The target is a DUF86 domain-containing protein.

Target sequence: MQPNSRESGYLWDMLQAAIRLQEFTAGLSYEAYLESILLQSAVERQLEILGEAARRMSDDFRQAHPEIPWSDIIGQRNVIAHQYEEIRQERIWSVVTSDIPTLITQLEPLIPPLPPEIE

Starting minibinder sequence: MSERVREEVLRFFRRLSRLATRGVFREAIRGGGGNDPRAVEAFLAIMDAIQEAERLVYEEVESEEEADRLKERVLRKIEEVLRRR

Predicted structure:
Amino acid sequence: MQPNSRESGYLWDMLQAAIRLQEFTAGLSYEAYLESILLQSAVERQLEILGEAARRMSDDFRQAHPEIPWSDIIGQRNVIAHQYEEIRQERIWSVVTSDIPTLITQLEPLIPPLPPEIE
Amino acid sequence: MSERVREEVLRFFRRLSRLATRGVFREAIRGGGGNDPRAVEAFLAIMDAIQEAERLVYEEVESEEEADRLKERVLRKIEEVLRRR
């Protein structure tokens, strides 16, 4: 099932948020993450964007693509919005380092990537 | 035609996102300022503006004129955020 324009925008949001999560954390340790409010805030915001886009995706599209863990993605956003405990940062770190790479591979086929840049 | 315009606008926003990441994010982390509220606020505001614009490309941009207006709106927002610093 091919996405319409609105669905394409939500998929784009999800894919870019996931890519940005990787970019923000690349080469950094969990300890560095815990010491930087900027890094934590940037990561949390991208997870929120990811989950909000997933929430706004049509039911028909979500049912057509059950390989994507829609409920888990949306649920993670809700946890971030309402939790302050430091234990949540360990879970956030795990999601970013363990689950996000798989999600990117699941999203890329659903929305065409940009052609390579010409230098 | 609209596919070509869309791709160009999305490339523009991707470049802005990379510049903001290096110019605001990297500077704050390197300088030990990763806990500076002004750096946090600036980066989040810039990234939110870029991501909102990227989503709107798929819903509202059909012509080069519409694309140019969207680019200008985002650039003005970034200038406003950076001026407050």

All structures and binding effects described here are computed predictions, not experimental findings.

The first mutant places T21V, V40F and L44R on the starting design, which serves as the template until a mutant improves on it. Binder T21 touches target F24, V40 rests on target I37 and L38, and L44 meets target S41 and R45. After these replacements, the binder is predicted to bind far more loosely. No reliable complex emerges. Arginine may repel target R45, or phenylalanine may crowd the target's I37 and L38, but the effects cannot be separated.

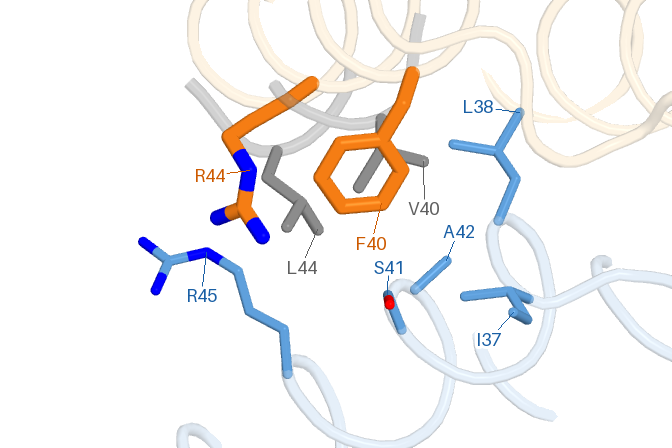
Binder L44R and V40F near target I37, L38, S41 and R45, with old side chains gray, new ones orange and target residues blue. These views use one predicted model apiece and draw its polar contacts as dashes; the text counts only contacts that most of the models share.

The next mutant combines F25Y, N35Q and E54N. Binder F25 lies against target F24, L38 and L39, while loop residue N35 hydrogen-bonds to the target backbone at E35 and I37. Binder E54 touches target W12 and pairs with target R20. This binder is expected to bind much less avidly than the template. Its placement is uncertain; a hydroxyl in a nonpolar patch, a displaced amide or a lost salt bridge could each contribute.

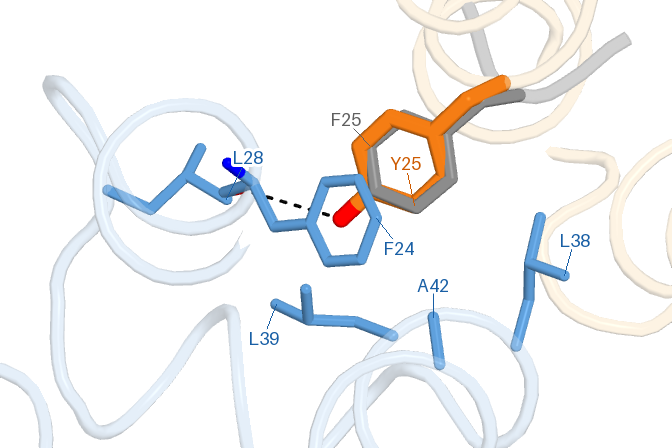
Binder F25Y beside target F24, L38 and L39.

E7L, R14S and Q51P alter both interface helices. Binder E7 and R14 touch target L114, with E7 also reaching target P115, while Q51 contacts target R20 and hydrogen-bonds to target Q46. In summary, the prediction is a major setback. No dependable pose results. Proline may disrupt the second helix, although it is not tested alone.

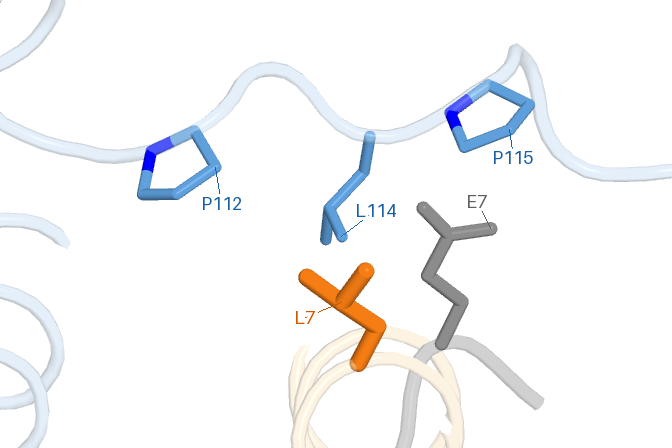
Binder E7L near target P112, L114 and P115.

In L10M, R14Q and V40F, the original leucine touches target W12 and L114, the arginine target L114, and the valine target I37 and L38. Relative to the template, this mutant is predicted to bind far worse. Its contacts are unresolved. V40F has now appeared in two unfavorable combinations, which suggests, without proving, that space there is limited.

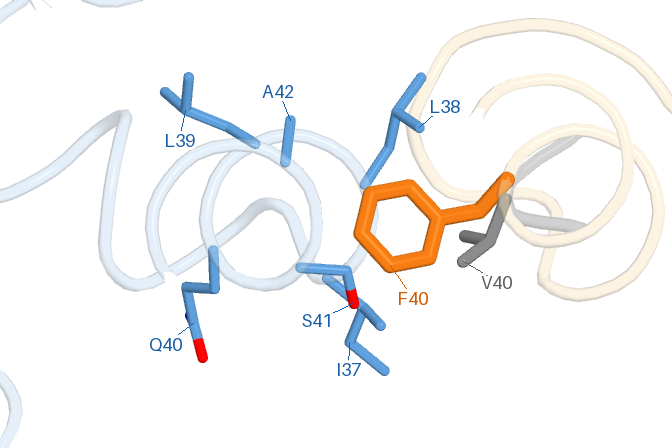
Binder V40F, laid onto the template's pose, near target I37, L38 and S41.

D48A changes a second-helix aspartate that forms a salt bridge with target R45. Binding after this replacement is predicted to be much weaker. The binder cannot be placed with confidence. Alanine offers no charge to pair with arginine, so the bridge appears to be an important anchor.

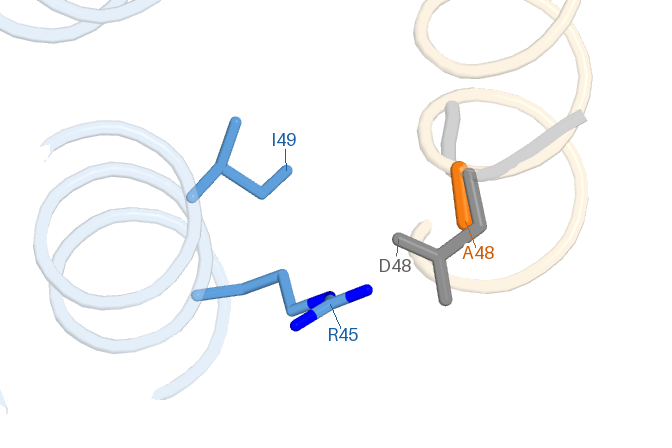
Binder D48A, laid onto the template's pose, with target R45 and I49.

S17K, R18K and Y58W come next. Binder S17 hydrogen-bonds to target R20, R18 grazes target E117, and Y58 covers target S8, G9 and W12. After these replacements, the binder is expected to bind much more loosely. No clear binding mode is found. Lysine at binder position 17 could repel target R20, though the combination leaves the cause open.

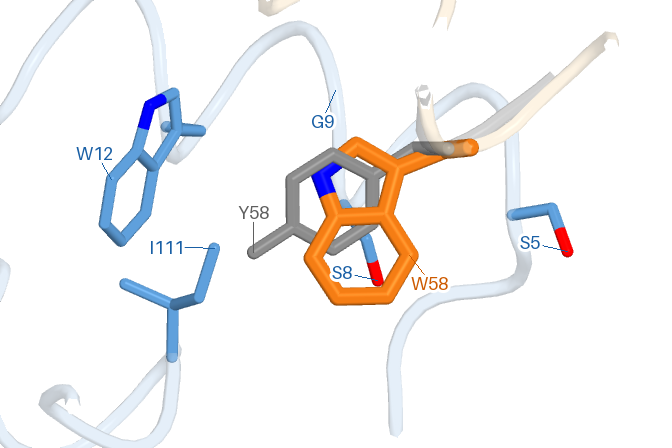
Binder Y58W, laid onto the template's pose, near target S8, G9, W12 and I111.

F25L replaces the first-helix ring that sits against target F24, L38 and L39. The binder with F25L is predicted to bind less avidly than the template. Of these partners, leucine retains only F24. Elsewhere, binder R15 and V24 gain target E117 and L38, respectively, while binder E7 loses target P115. Leucine probably covers too little of the hydrophobic patch.

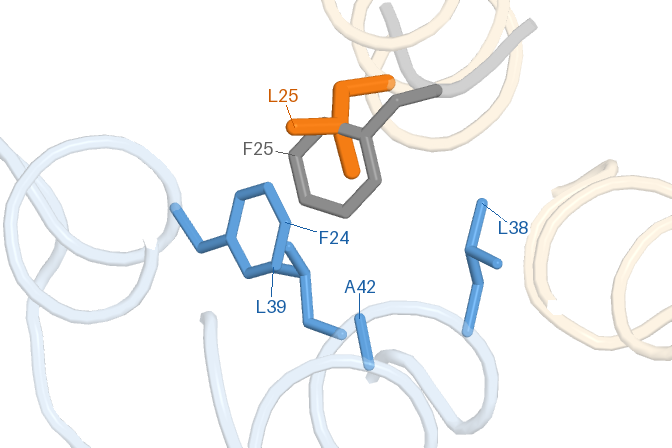
Binder F25L with target F24, L38, L39 and A42.

F25V and Q51L change that same ring and the glutamine that meets target R20 and Q46. The predicted result is a large setback. No trustworthy structure is obtained. Valine plausibly covers even less of the patch than leucine, and Q51L also removes a hydrogen-bonding group.

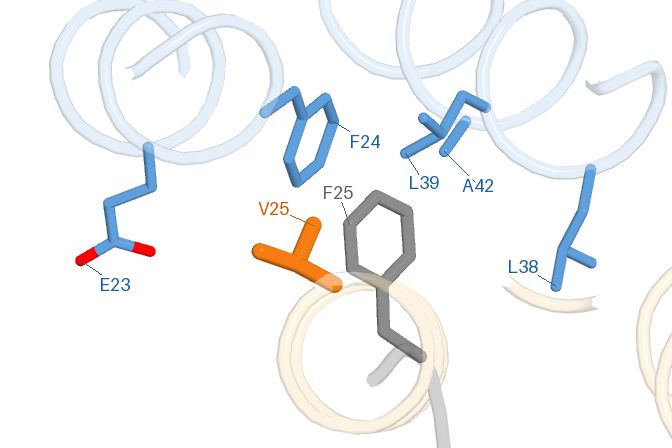
Binder F25V near target F24, L38 and L39.

F25A is paired with R55Q, at an arginine that touches target Y10, forms a salt bridge with target D13 and lies near the like-charged target R56. Relative to the template, the pair is expected to bind much worse. The pose is undetermined. Every mutant lacking binder F25 has fared poorly, so any relief of repulsion may be outweighed by losing the ring, the bridge or both.

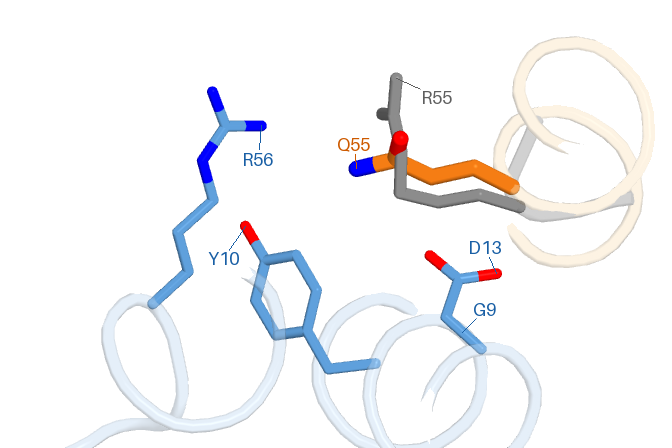
Binder R55Q with target Y10, D13 and R56.

Y58W now appears alone, at the second-helix tyrosine over target S8, G9 and W12. Binding is predicted to be stronger, and this mutant becomes the template. Tryptophan keeps those contacts and adds target I111, its broader ring probably suiting the space over the small serine and glycine. The earlier setback involving Y58W therefore seems to depend on S17K, R18K or both.

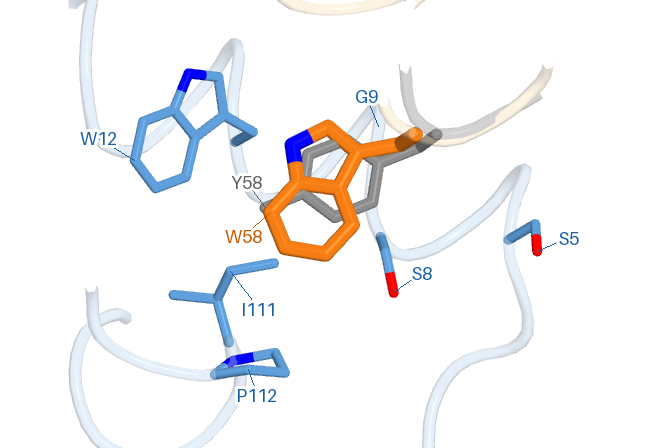
Binder Y58W beside target S8, G9, W12 and I111.

R18I and F43Y are made on this template, where binder R18 forms a salt bridge with target E23 and binder F43 nestles among target F24, L38 and A42. After both replacements, the binder is predicted to bind far more loosely. No convincing complex forms. Losing the charge pair and burying a hydroxyl are both plausible causes.

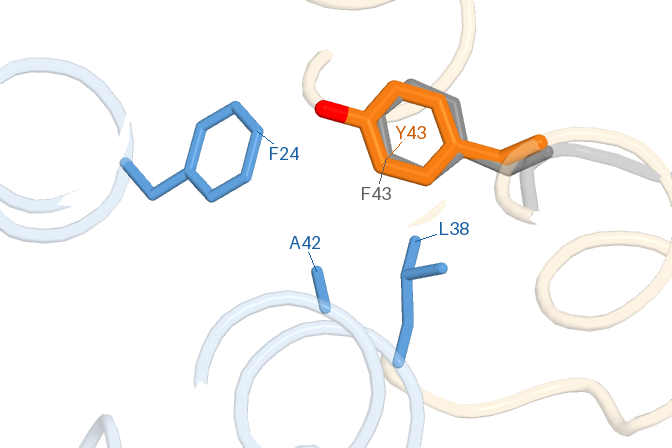
Binder F43Y, laid onto the template's pose, with target F24, L38 and A42.

R22I changes a first-helix arginine with no persistent target contact. The binder with R22I is expected to bind less avidly than the template. Isoleucine makes no lasting contact either, so the contacts do not explain the result.

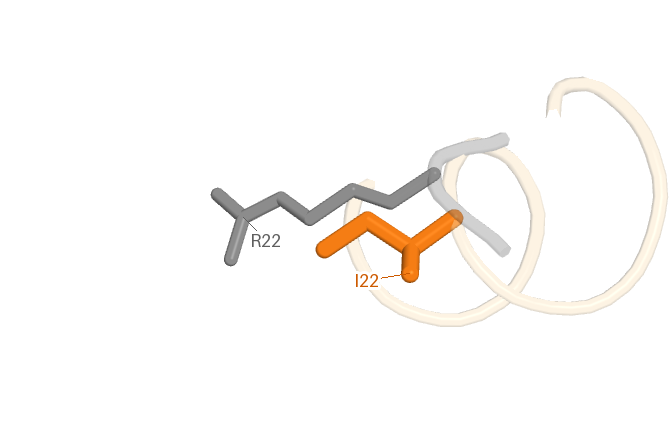
Binder R22I, with no target residue near enough to draw.

L10F, R26Y and A28F all lie in the first helix. Binder L10 touches target W12 and L114, R26 has no regular partner, and A28 only brushes target L38. Taken together, the replacements are a severe predicted setback. The new contacts cannot be assigned. The added rings may crowd the interface or disturb the binder's own fold.

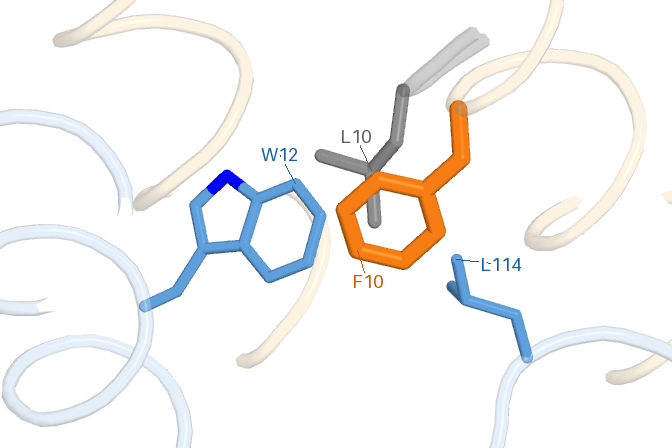
Binder L10F near target W12 and L114.

E7L returns with Q51H. In the template, binder E7 touches target L114, and binder Q51 still meets target R20 and Q46. Relative to that design, the pair is predicted to bind better, and both replacements are carried forward. Binder L7 lies against target L114 and P115, and H51 against target D13 and I49. Binder R11 gains a hydrogen bond to the target's P116 backbone, while binder L10 loses target L114 and binder R55 loses target G9 and Y10. Leucine may suit the nonpolar, proline-rich stretch, but either replacement could supply the gain.

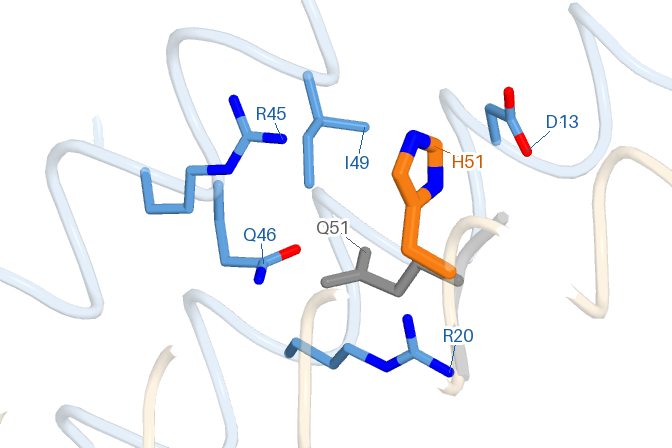
Binder Q51H among target D13, R20, Q46 and I49.

F43V shortens the second-helix residue that contacts target F24, L38 and A42. Binding after F43V is expected to be far weaker. Valine keeps no stable hold on the target, probably leaving a hydrophobic gap. Binder R55 is no longer close to target R56, which apparently does not compensate.

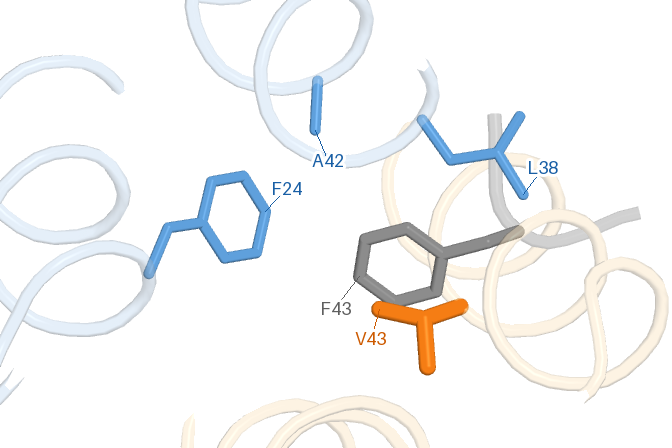
Binder F43V with target F24, L38 and A42.

L7Y, R18H and D48W replace the leucine on target L114 and P115 and the salt-bridge partners of target E23 and R45. After these replacements, the binder is predicted to bind much more loosely. The pose shifts: binder Y7 and W48 find no steady partners, H18 scarcely reaches target E23, and binder R11 loses target P115, P116 and E117. Removing both bridges may unseat the binder, consistent with D48A.

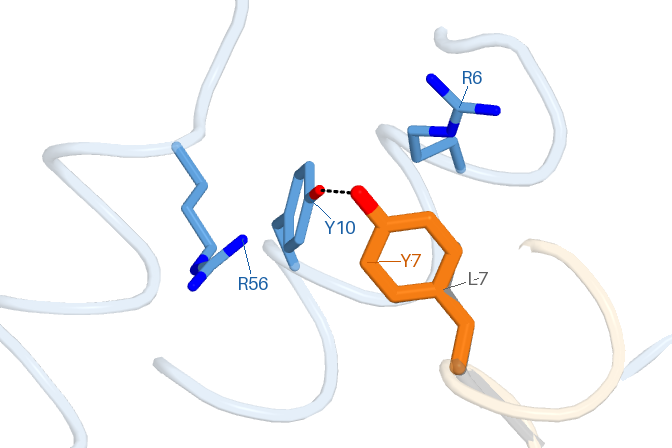
Binder L7Y, with the template laid onto the new pose, near target R6, Y10 and R56.

L7H and E54L change the same leucine and the glutamate that touches target W12 and pairs with target R20. This binder is expected to bind far less avidly than the template. Binder H7 retains target L114 and P115, but L54 only skims target W12 and R20. Binder L10 takes over from R14 on target L114, and binder L44 gains target R45. The lost salt bridge is a likely cause, although E54L is not isolated.

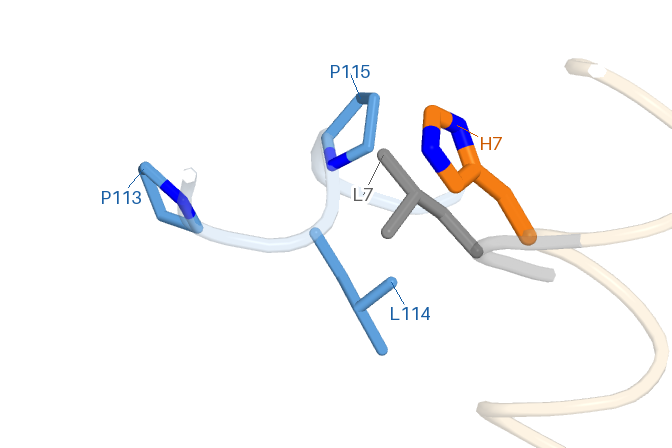
Binder L7H beside target P113, L114 and P115.

L44M changes a second-helix leucine that now touches only target S41. In summary, the predicted change is about neutral, and the template keeps leucine. Methionine also reaches target A42 and R45, and binder I29 gains target L38. The cost of ordering a flexible side chain may offset the added contact.

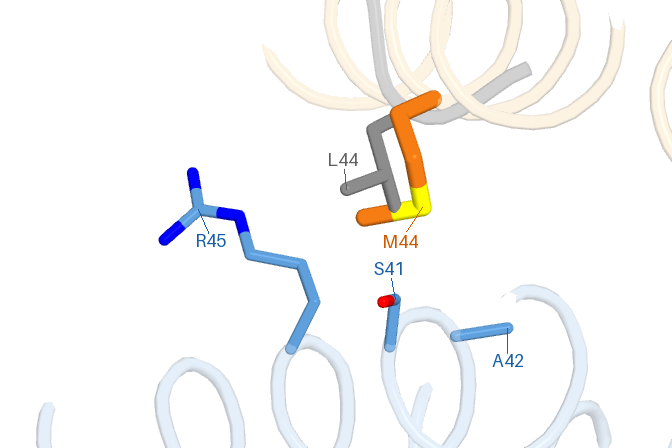
Binder L44M with target S41, A42 and R45.

E8M, S17A and L82I are introduced together. Binder E8 and the third-helix L82 have no consistent target partners, while S17 hydrogen-bonds to target R20. Relative to the template, this mutant is predicted to bind better, and all three replacements are kept. Binder M8 meets target P115, A17 hardly touches target R20, and I82 remains without a partner. Binder I29 gains target L38, and binder E54 adds a hydrogen bond to target W12. Extra nonpolar contact may help, but no single replacement can be credited. The serine's hydrogen bond seems dispensable, so any harm from S17K more likely reflects charge or bulk.

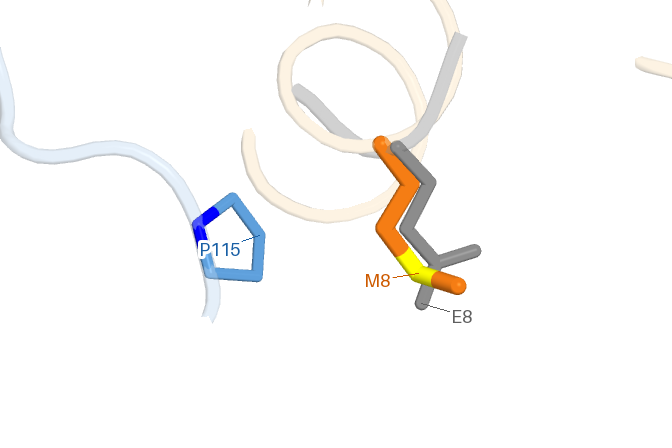
Binder E8M beside target P115.

The best design overall carries E7L, E8M, S17A, Q51H, Y58W and L82I. It is predicted to bind far better than the starting design, with a confidently modelled interface.

Final sequence: MSERVRLMVLRFFRRLARLATRGVFREAIRGGGGNDPRAVEAFLAIMDAIHEAERLVWEEVESEEEADRLKERVLRKIEEVIRRR

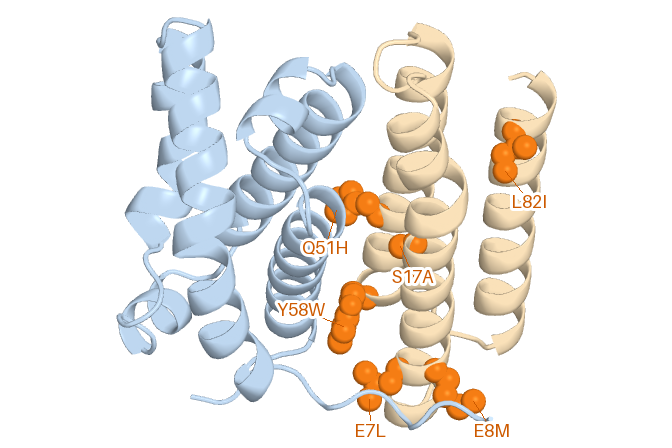
The final complex, with the target pale blue, the binder pale orange and side chains that differ from the start as orange spheres.

The predictions favor phenylalanine at binder positions 25 and 43, covering the hydrophobic patch around target F24 and L38, and tryptophan at binder position 58, over target S8, G9 and W12. Nonpolar side chains at binder positions 7 and 8 appear to suit the stretch around target P115, and histidine at binder position 51 fits against target I49, though these gains arise only in combinations. Binder R11 and the loop residues G34 and N35 supply hydrogen bonds to the target backbone.

The predictions also favor complementary charges, most clearly binder D48 with target R45. Combined mutants lend weaker support to binder E54 with target R20 and binder R18 with target E23. The clearest changes to avoid are shrinking binder F25 or F43, removing the acid at binder D48, and the unexplained R22I. Less certainly, the predictions disfavor tyrosine at binder positions 25 and 43, bulk at 40, proline at 51, and positive charges facing target R20 or R45.